Researcher: The target is ChrB C-terminal domain-containing protein.

Target sequence: MKWVTRLYVHVDRTACPWLIKRFVDPKAEFLFVLVEKIEETVKKEKAIPYDAPGVELGHHGGKCSFDAIVEKYKIKDTAVLELAKIVRAADTDTMEAAPEAAGLEAIMTGLGIVSKDDYETIAKASLVYDAFYTNCKLRLIREKYKAEIEKLDRKEQREFLRKKLME

Starting minibinder: QHPEPIVLDDAGQREMSKLLLRLVREAKAAGKTDAQVMRGLTDMMKRKGISADSIAFMKALAEDELIRLAQ

A model of the two together, with the target as the first chain:
């Protein structure tokens, strides 16, 4: 399926391609156009718009486009829900809501500047989001197995965490 | 009760984006700096009572247009 958003990807527009590709449409093709070309592109390419003015998968009531995609496609992955907090904080300039948000913003700013186009930006950004997603999973594992982990040394904890990630 | 901040719905976002792009283009043509443009747009939206979340989204649109005009 083809997906379309506005040019000059940043936090929400790099996070959404990752989310779509990993959890919604593994064969997704992404299109980046000027904001005034989005409606035309939707019609001509039969593309799904996101993170653009007045679209279903856009910003609503303090929620970003990432949140809208999670809701629309009923994504229940708890690590995605944790990652959504980070993305929302960075995208809505509420950096205090998640300690990772300022770092994510800084990374995506750097990637956007050094990349030749939006396609290169989202390709490089996917490693960053895979890493944040994995860290969200580790946070949930540490919470669930707190008592067991407290009995382990650092080497044993690393092995335990790696084992739980693979299950 | 006190008035709630205005959260732009789909139609409001479309109309505000059109206005905002026009204002950016006009201000840059008149010789305003990027900082003057962003300050003026932000102040306008605050005076209209637009919610902080909607303002953040609209500012991103204006910044993208400033990037486009610099190319």
């Amino acid at each position: 399926m083809k997906w379309v958003t506005r040019l000059y990807v940043h936090v929400d527009r790099t996070a959404c391609p990752w989310l779509i590709k990993r959890f919604v449409d593994p064969k997704a093709e992404f299109l980046f156009v000027l904001v005034e070309k989005i409606e035309e592109t939707v019609k001509k390419e039969k593309a799904i718009p996101y993170d653009a003015p007045g679209v279903e998968l856009g910003h609503h009531g303090g929620k970003c486009s990432f949140d809208a995609i999670v809701e629309k496609y009923k994504i229940k992955d708890t690590a995605v829900l944790e990652l959504a907090k980070i993305v929302r904080a960075a995208d809505t300039d509420t950096m205090e809501a998640a300690p990772e948000a300022a770092g994510l913003e800084a990374i995506m700013t750097g990637l956007g500047i050094v990349s030749k186009d939006d396609y290169e930006t989202i390709a490089k950004a996917s490693l960053v989001y895979d890493a944040f997603y994995t860290n969200c999973k580790l946070r949930l594992i540490r919470e669930k197995y707190k008592a067991e982990i407290e009995k382990l040394d650092r080497k044993e904890q690393r092995e335990f965490l790696r084992k739980k990630l693979m299950e | 009760q006190h008035p709630e901040p205005i959260v732009l719905d789909d139609a409001g976002q479309r109309e505000m984006s059109k206005l905002l792009l026009r204002l950016v283009r006009e201000a840059k043509a008149a010789g305003k700096t990027d900082a003057q443009v962003m300050r003026g747009l932000t102040d306008m939206m605050k005076r209209k009572g637009i919610s902080a979340d909607s303002i953040a989204f609209m500012k991103a649109l204006a910044e993208d247009e400033l990037i486009r005009l610099a190319q």

Modeller: Every structure and binding outcome here is computationally predicted, not measured.

Researcher: Is R to I at binder position 14 harmful or helpful?

Modeller: Very helpful, the predictions say, and it carries forward. In helix 1, R14 lies against target G54 and hydrogen bonds to its backbone. Isoleucine keeps only the packing, and binder Q71 also loses its hydrogen bond to target Y8. Those losses don't explain the gain, though a compact nonpolar side chain may suit this loop.

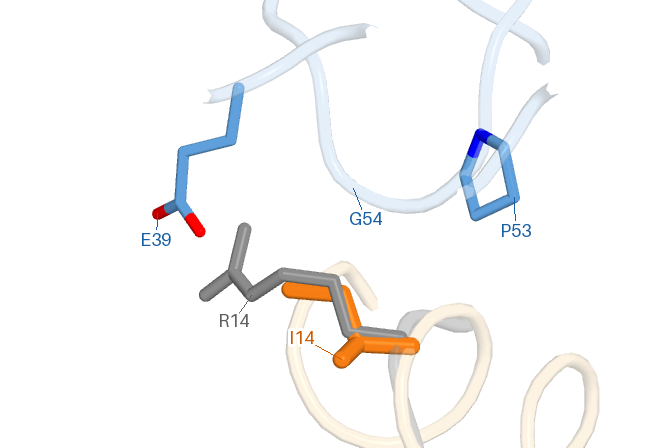
R to I at position 14, with the old side chain gray, the new one orange, and target E39, P53 and G54 blue. Only one of the repeated predictions is pictured each time, with dashes for its possible hydrogen bonds; the text goes by what most predictions agree on, which may be fewer bonds.

Researcher: How does D to E at position 64 stack up against the best design so far?

Modeller: Far behind in predicted binding. D64, in helix 3, forms salt bridges with target R6 and R13 and touches target Y8. Glutamate keeps the charge, yet the binder can't be placed reliably, suggesting that the extra length fits poorly.

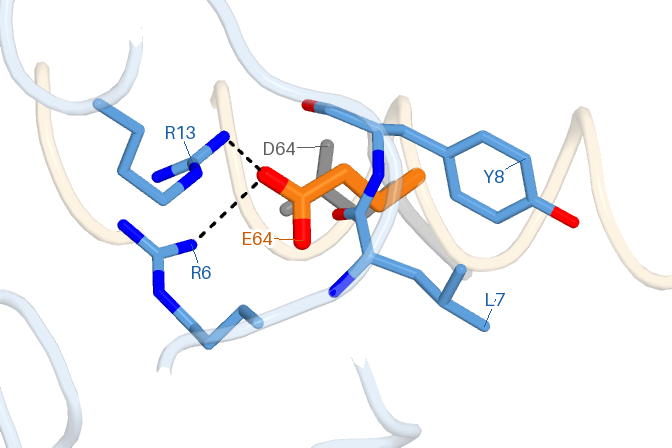
D to E at position 64, with target R6, Y8 and R13.

Researcher: What would you anticipate from I to K at position 67?

Modeller: A large decline in modelled binding. Either side chain reaches from helix 3 to target Y8, so the contacts alone don't explain it. The aromatic ring may prefer a compact, uncharged neighbour.

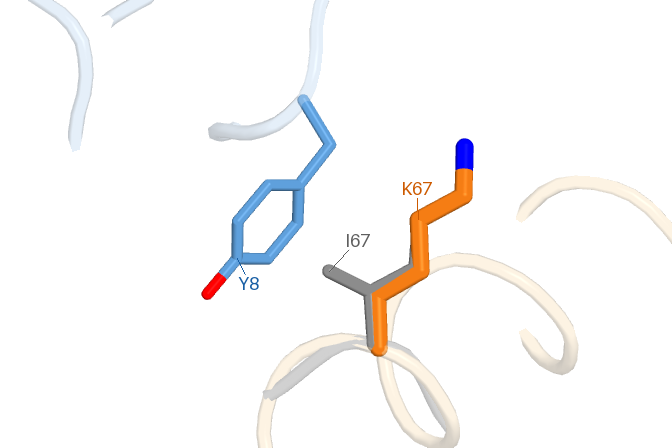
I to K at position 67, with target Y8.

Researcher: Does binding survive D to V at position 64 intact?

Modeller: No, it is predicted to weaken sharply, with no dependable binding arrangement. Valine has no charge to pair with target R6 and R13. Together with the glutamate result, this suggests that both charge and length matter.

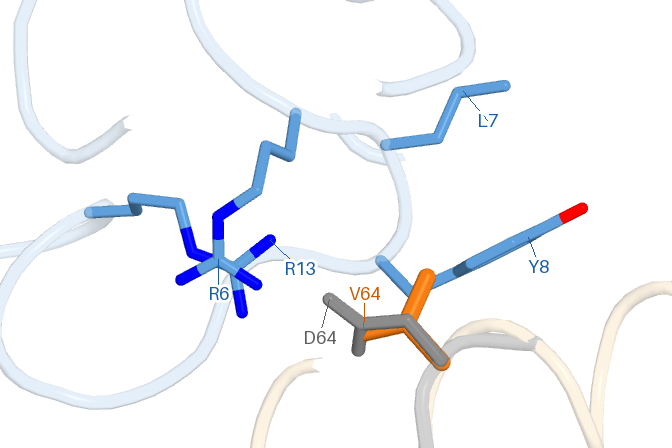
D to V at position 64, overlaid on the earlier design's pose, with target R6, Y8 and R13.

Researcher: With F to S at position 57, would binding get stronger?

Modeller: No, it is expected to weaken. F57, in helix 3, covers target A52, P53 and H59, while serine reaches only H59. Binder Q71 regains its hydrogen bond to target Y8, but that apparently can't replace the ring's broad packing.

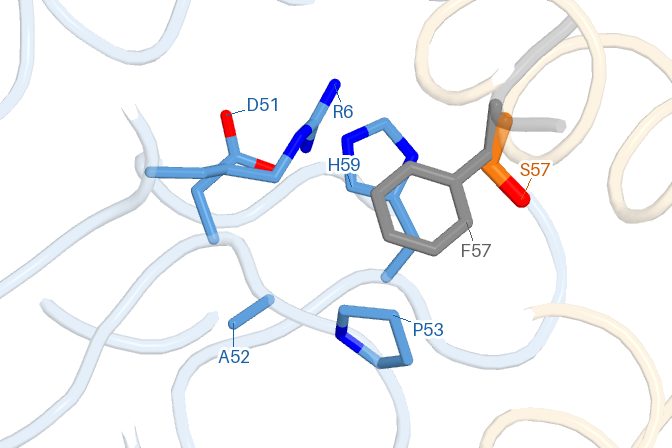
F to S at position 57, with target A52, P53 and H59.

Researcher: Would D to T at position 10 make the binder worse or better?

Modeller: Much worse, as modelled. Threonine still meets target G54 from helix 1, but loses aspartate's hydrogen bond to target H60. That bond probably helps anchor the helix.

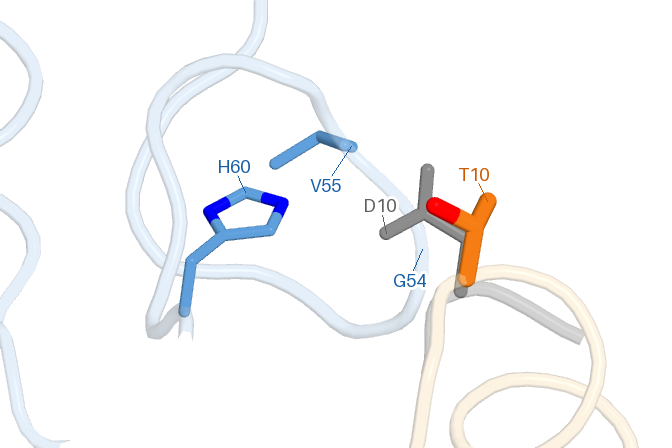
D to T at position 10, with target G54, V55 and H60.

Researcher: Is R to H at position 25, together with I to Y at position 67, harmful or helpful?

Modeller: Very harmful to predicted binding. In helix 1, R25 forms a salt bridge with target E36, whereas the shorter, mostly neutral histidine finds no lasting partner. Y67 stays against target Y8. This design can't separate the mutations' effects.

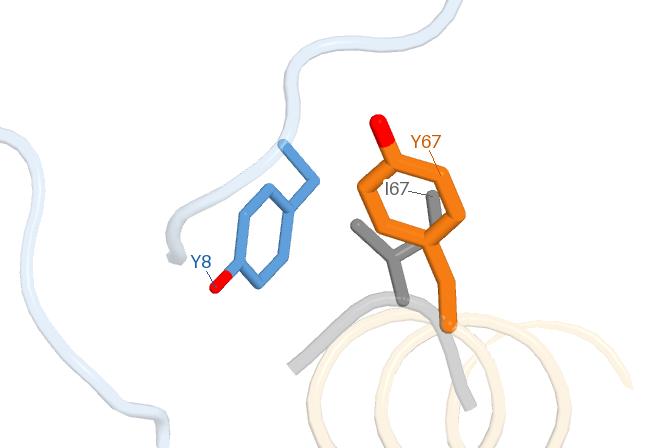
I to Y at position 67, with target Y8.

Researcher: Where does I to R at position 67 stand against the best design so far?

Modeller: Far behind, by prediction. Isoleucine's contact with target Y8 gives way to an uncertain placement of the whole binder. As with lysine, a long, charged side chain seems unsuitable.

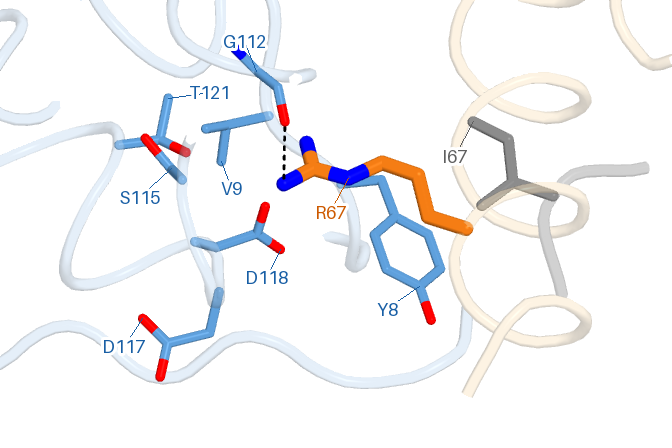
I to R at position 67, with target residues including Y8, D117 and D118.

Researcher: What do you expect from Q to R at position 13?

Modeller: A steep fall in computed binding. Binder Q13, in helix 1, rests on target P53 and hydrogen bonds to the backbone of target G54 and H59. Arginine yields no reliable complex, perhaps because it can't reproduce the amide's reach and bonding pattern.

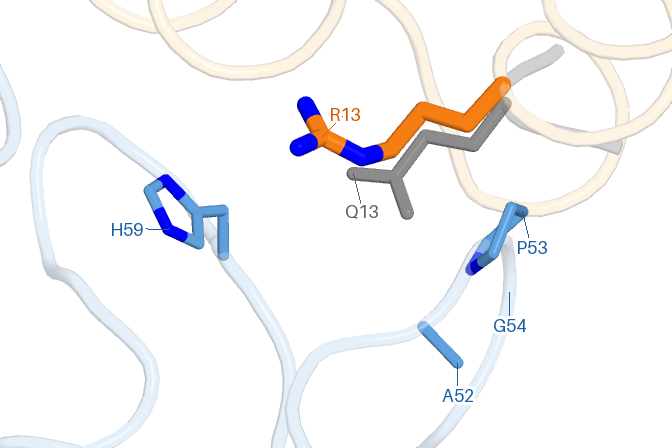
Q to R at position 13, with target P53, G54 and H59.

Researcher: Does binding hold up after L to I at position 61?

Modeller: Yes, it is predicted to improve, so I61 joins I14 in the best design so far. Like leucine, this helix 3 isoleucine touches target R6 and P53, and binder F57 now also reaches target D51. Branching nearer the backbone may help the neighbouring ring settle.

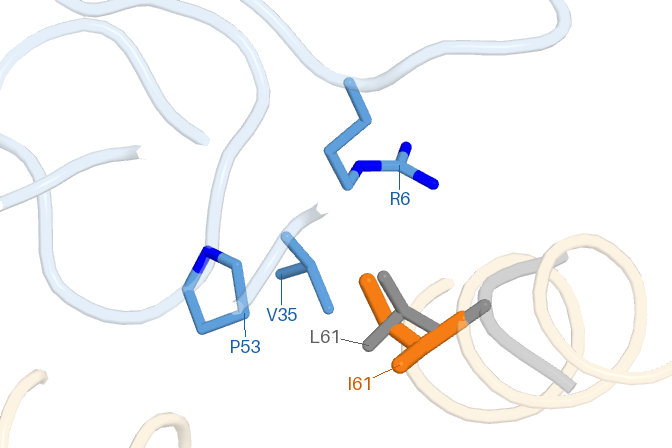
L to I at position 61, with target R6, V35 and P53.

Researcher: Would D to S at position 10, plus D to V at position 64, strengthen binding?

Modeller: No, modelled binding weakens greatly, and the binder's position becomes uncertain. The mutations remove the carboxylates that engage target H60, R6 and R13. V64 is already damaging alone, so serine's share is unclear.

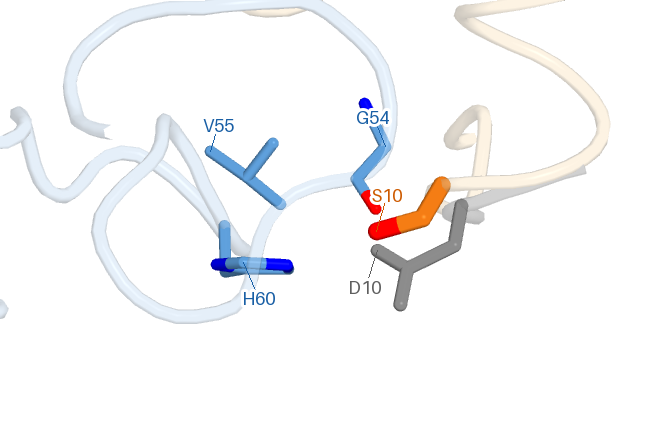
D to S at position 10, overlaid on the earlier design's pose, with target G54, V55 and H60.

Researcher: Would L to H at position 21, with D to T at position 53, be worse or better?

Modeller: Far worse, the predictions indicate. L21 in helix 1 sits against target V35 and E36, and D53 in helix 3 against target G62. The variant has no trustworthy placement. Polar histidine may spoil leucine's packing, but neither mutation is isolated.

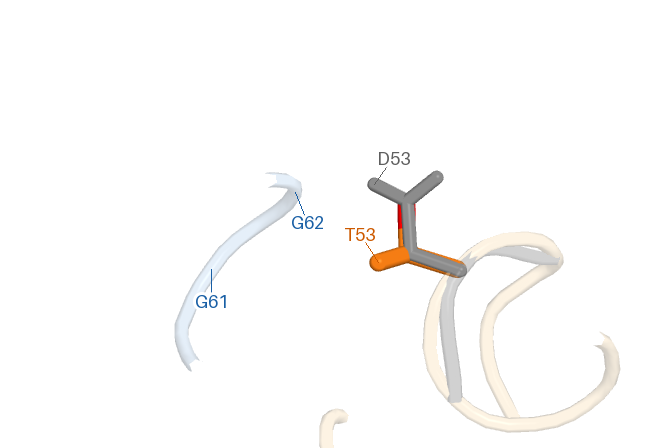
D to T at position 53, overlaid on the earlier design's pose, with target G61 and G62.

Researcher: Is D to A at position 53, with A to S at position 60, harmful or helpful?

Modeller: Helpful, as computed, and both carry forward. Alanine at 53 only grazes target G62, where aspartate rests against it. Further along helix 3, A60 hardly reaches target R6, but serine's hydroxyl hydrogen bonds to it. That bond is a plausible contributor, though the gain belongs to the pair.

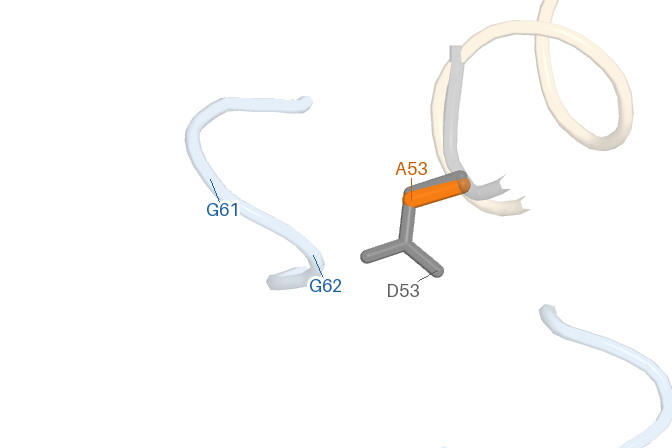
D to A at position 53, with target G61 and G62.

Researcher: How does D to E at position 10, plus F to M at position 57, compare with the best design so far?

Modeller: Behind it in predicted binding. Glutamate preserves the contact with target G54 and the bond to target H60. Methionine retains target A52, P53 and H59 but misses D51. Reduced packing, the longer acid, or both could be responsible.

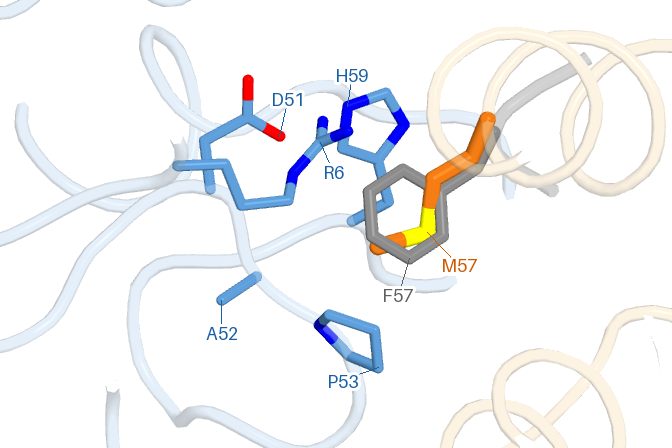
F to M at position 57, with target D51, A52, P53 and H59.

Researcher: What would you anticipate from I to Y at position 67 alone?

Modeller: A predicted decline. Contact with target Y8 persists, so no lost partner explains it. Since lysine and arginine also trail isoleucine, a compact aliphatic side chain seems to fit best.

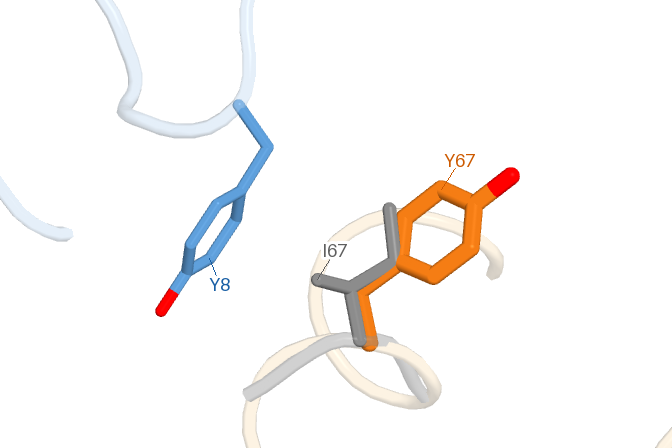
I to Y at position 67, with target Y8.

Researcher: Does binding survive I to Y at position 14 combined with I to V at position 61?

Modeller: Not intact, as it is expected to weaken. I14 nestles against target P53 and G54, while tyrosine merely brushes them and target E39. The smaller valine keeps target P53 but loses R6. Looser packing at either position could account for it.

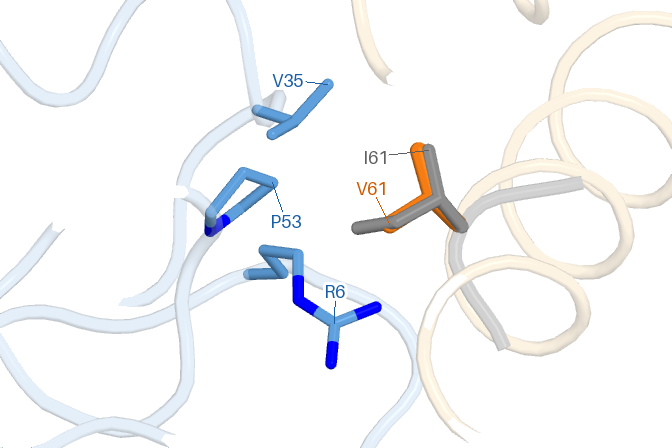
I to V at position 61, with target R6, V35 and P53.

Researcher: If the binder carried Q to F at position 13, would binding get stronger?

Modeller: No, predicted binding drops greatly. Phenylalanine touches target P53 and H59 but can't make glutamine's backbone hydrogen bonds, and binder L21 loses contact with target V35. Like the arginine result, this suggests a specific need for the amide.

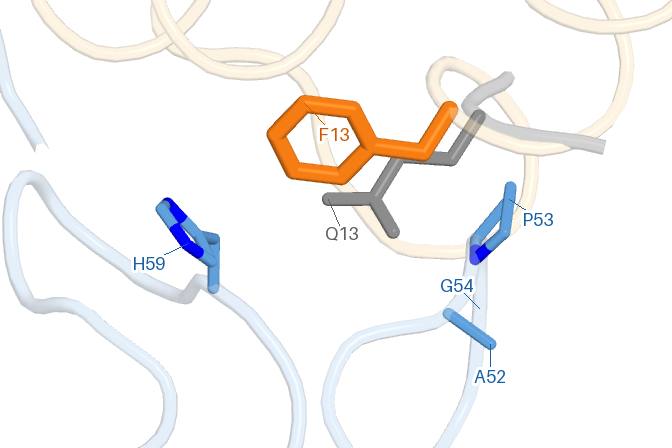
Q to F at position 13, with target P53, G54 and H59.

Researcher: Which design ranks highest overall?

Modeller: The one combining R to I at position 14, D to A at position 53, A to S at position 60 and L to I at position 61. Its predicted binding is far better than the start's, and its interface is modelled with confidence.

Final sequence: QHPEPIVLDDAGQIEMSKLLLRLVREAKAAGKTDAQVMRGLTDMMKRKGISAASIAFMKSIAEDELIRLAQ

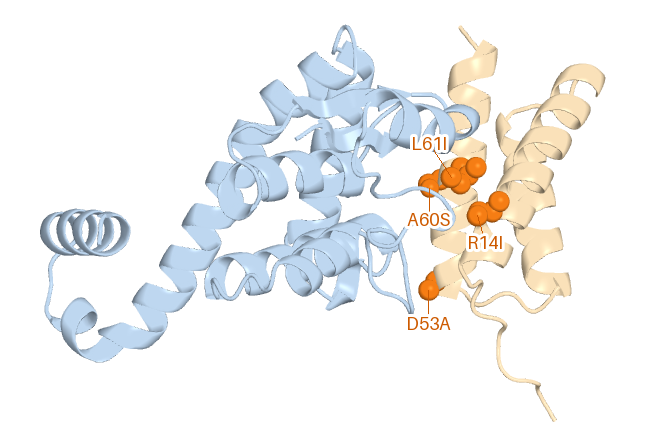
The final complex, with the target pale blue, the binder pale orange, and side chains that differ from the start as orange spheres.

Researcher: What does this target want from a binder?

Modeller: Along the target loop from D51 to H60, the predictions favor close packing beside well-placed hydrogen bonds. On the binder, that means isoleucine at 14 and 61, phenylalanine at 57, aspartate at 10 for target H60, and glutamine at 13 for the loop's backbone.

Around target R6, Y8 and R13, they favor the short acid D64 and nonpolar I67. Binder S60 adds a hydrogen bond and is favored together with A53. Binder L21 and R25 supply packing and a salt bridge at the target helix bearing V35 and E36, though neither is varied alone. Binder S17 and R68 also contact the target, but their preferences are untested.

The predictions argue against lengthening or neutralizing the acid at 64, threonine at 10, arginine or phenylalanine at 13, serine at 57, and positive charge or tyrosine at 67.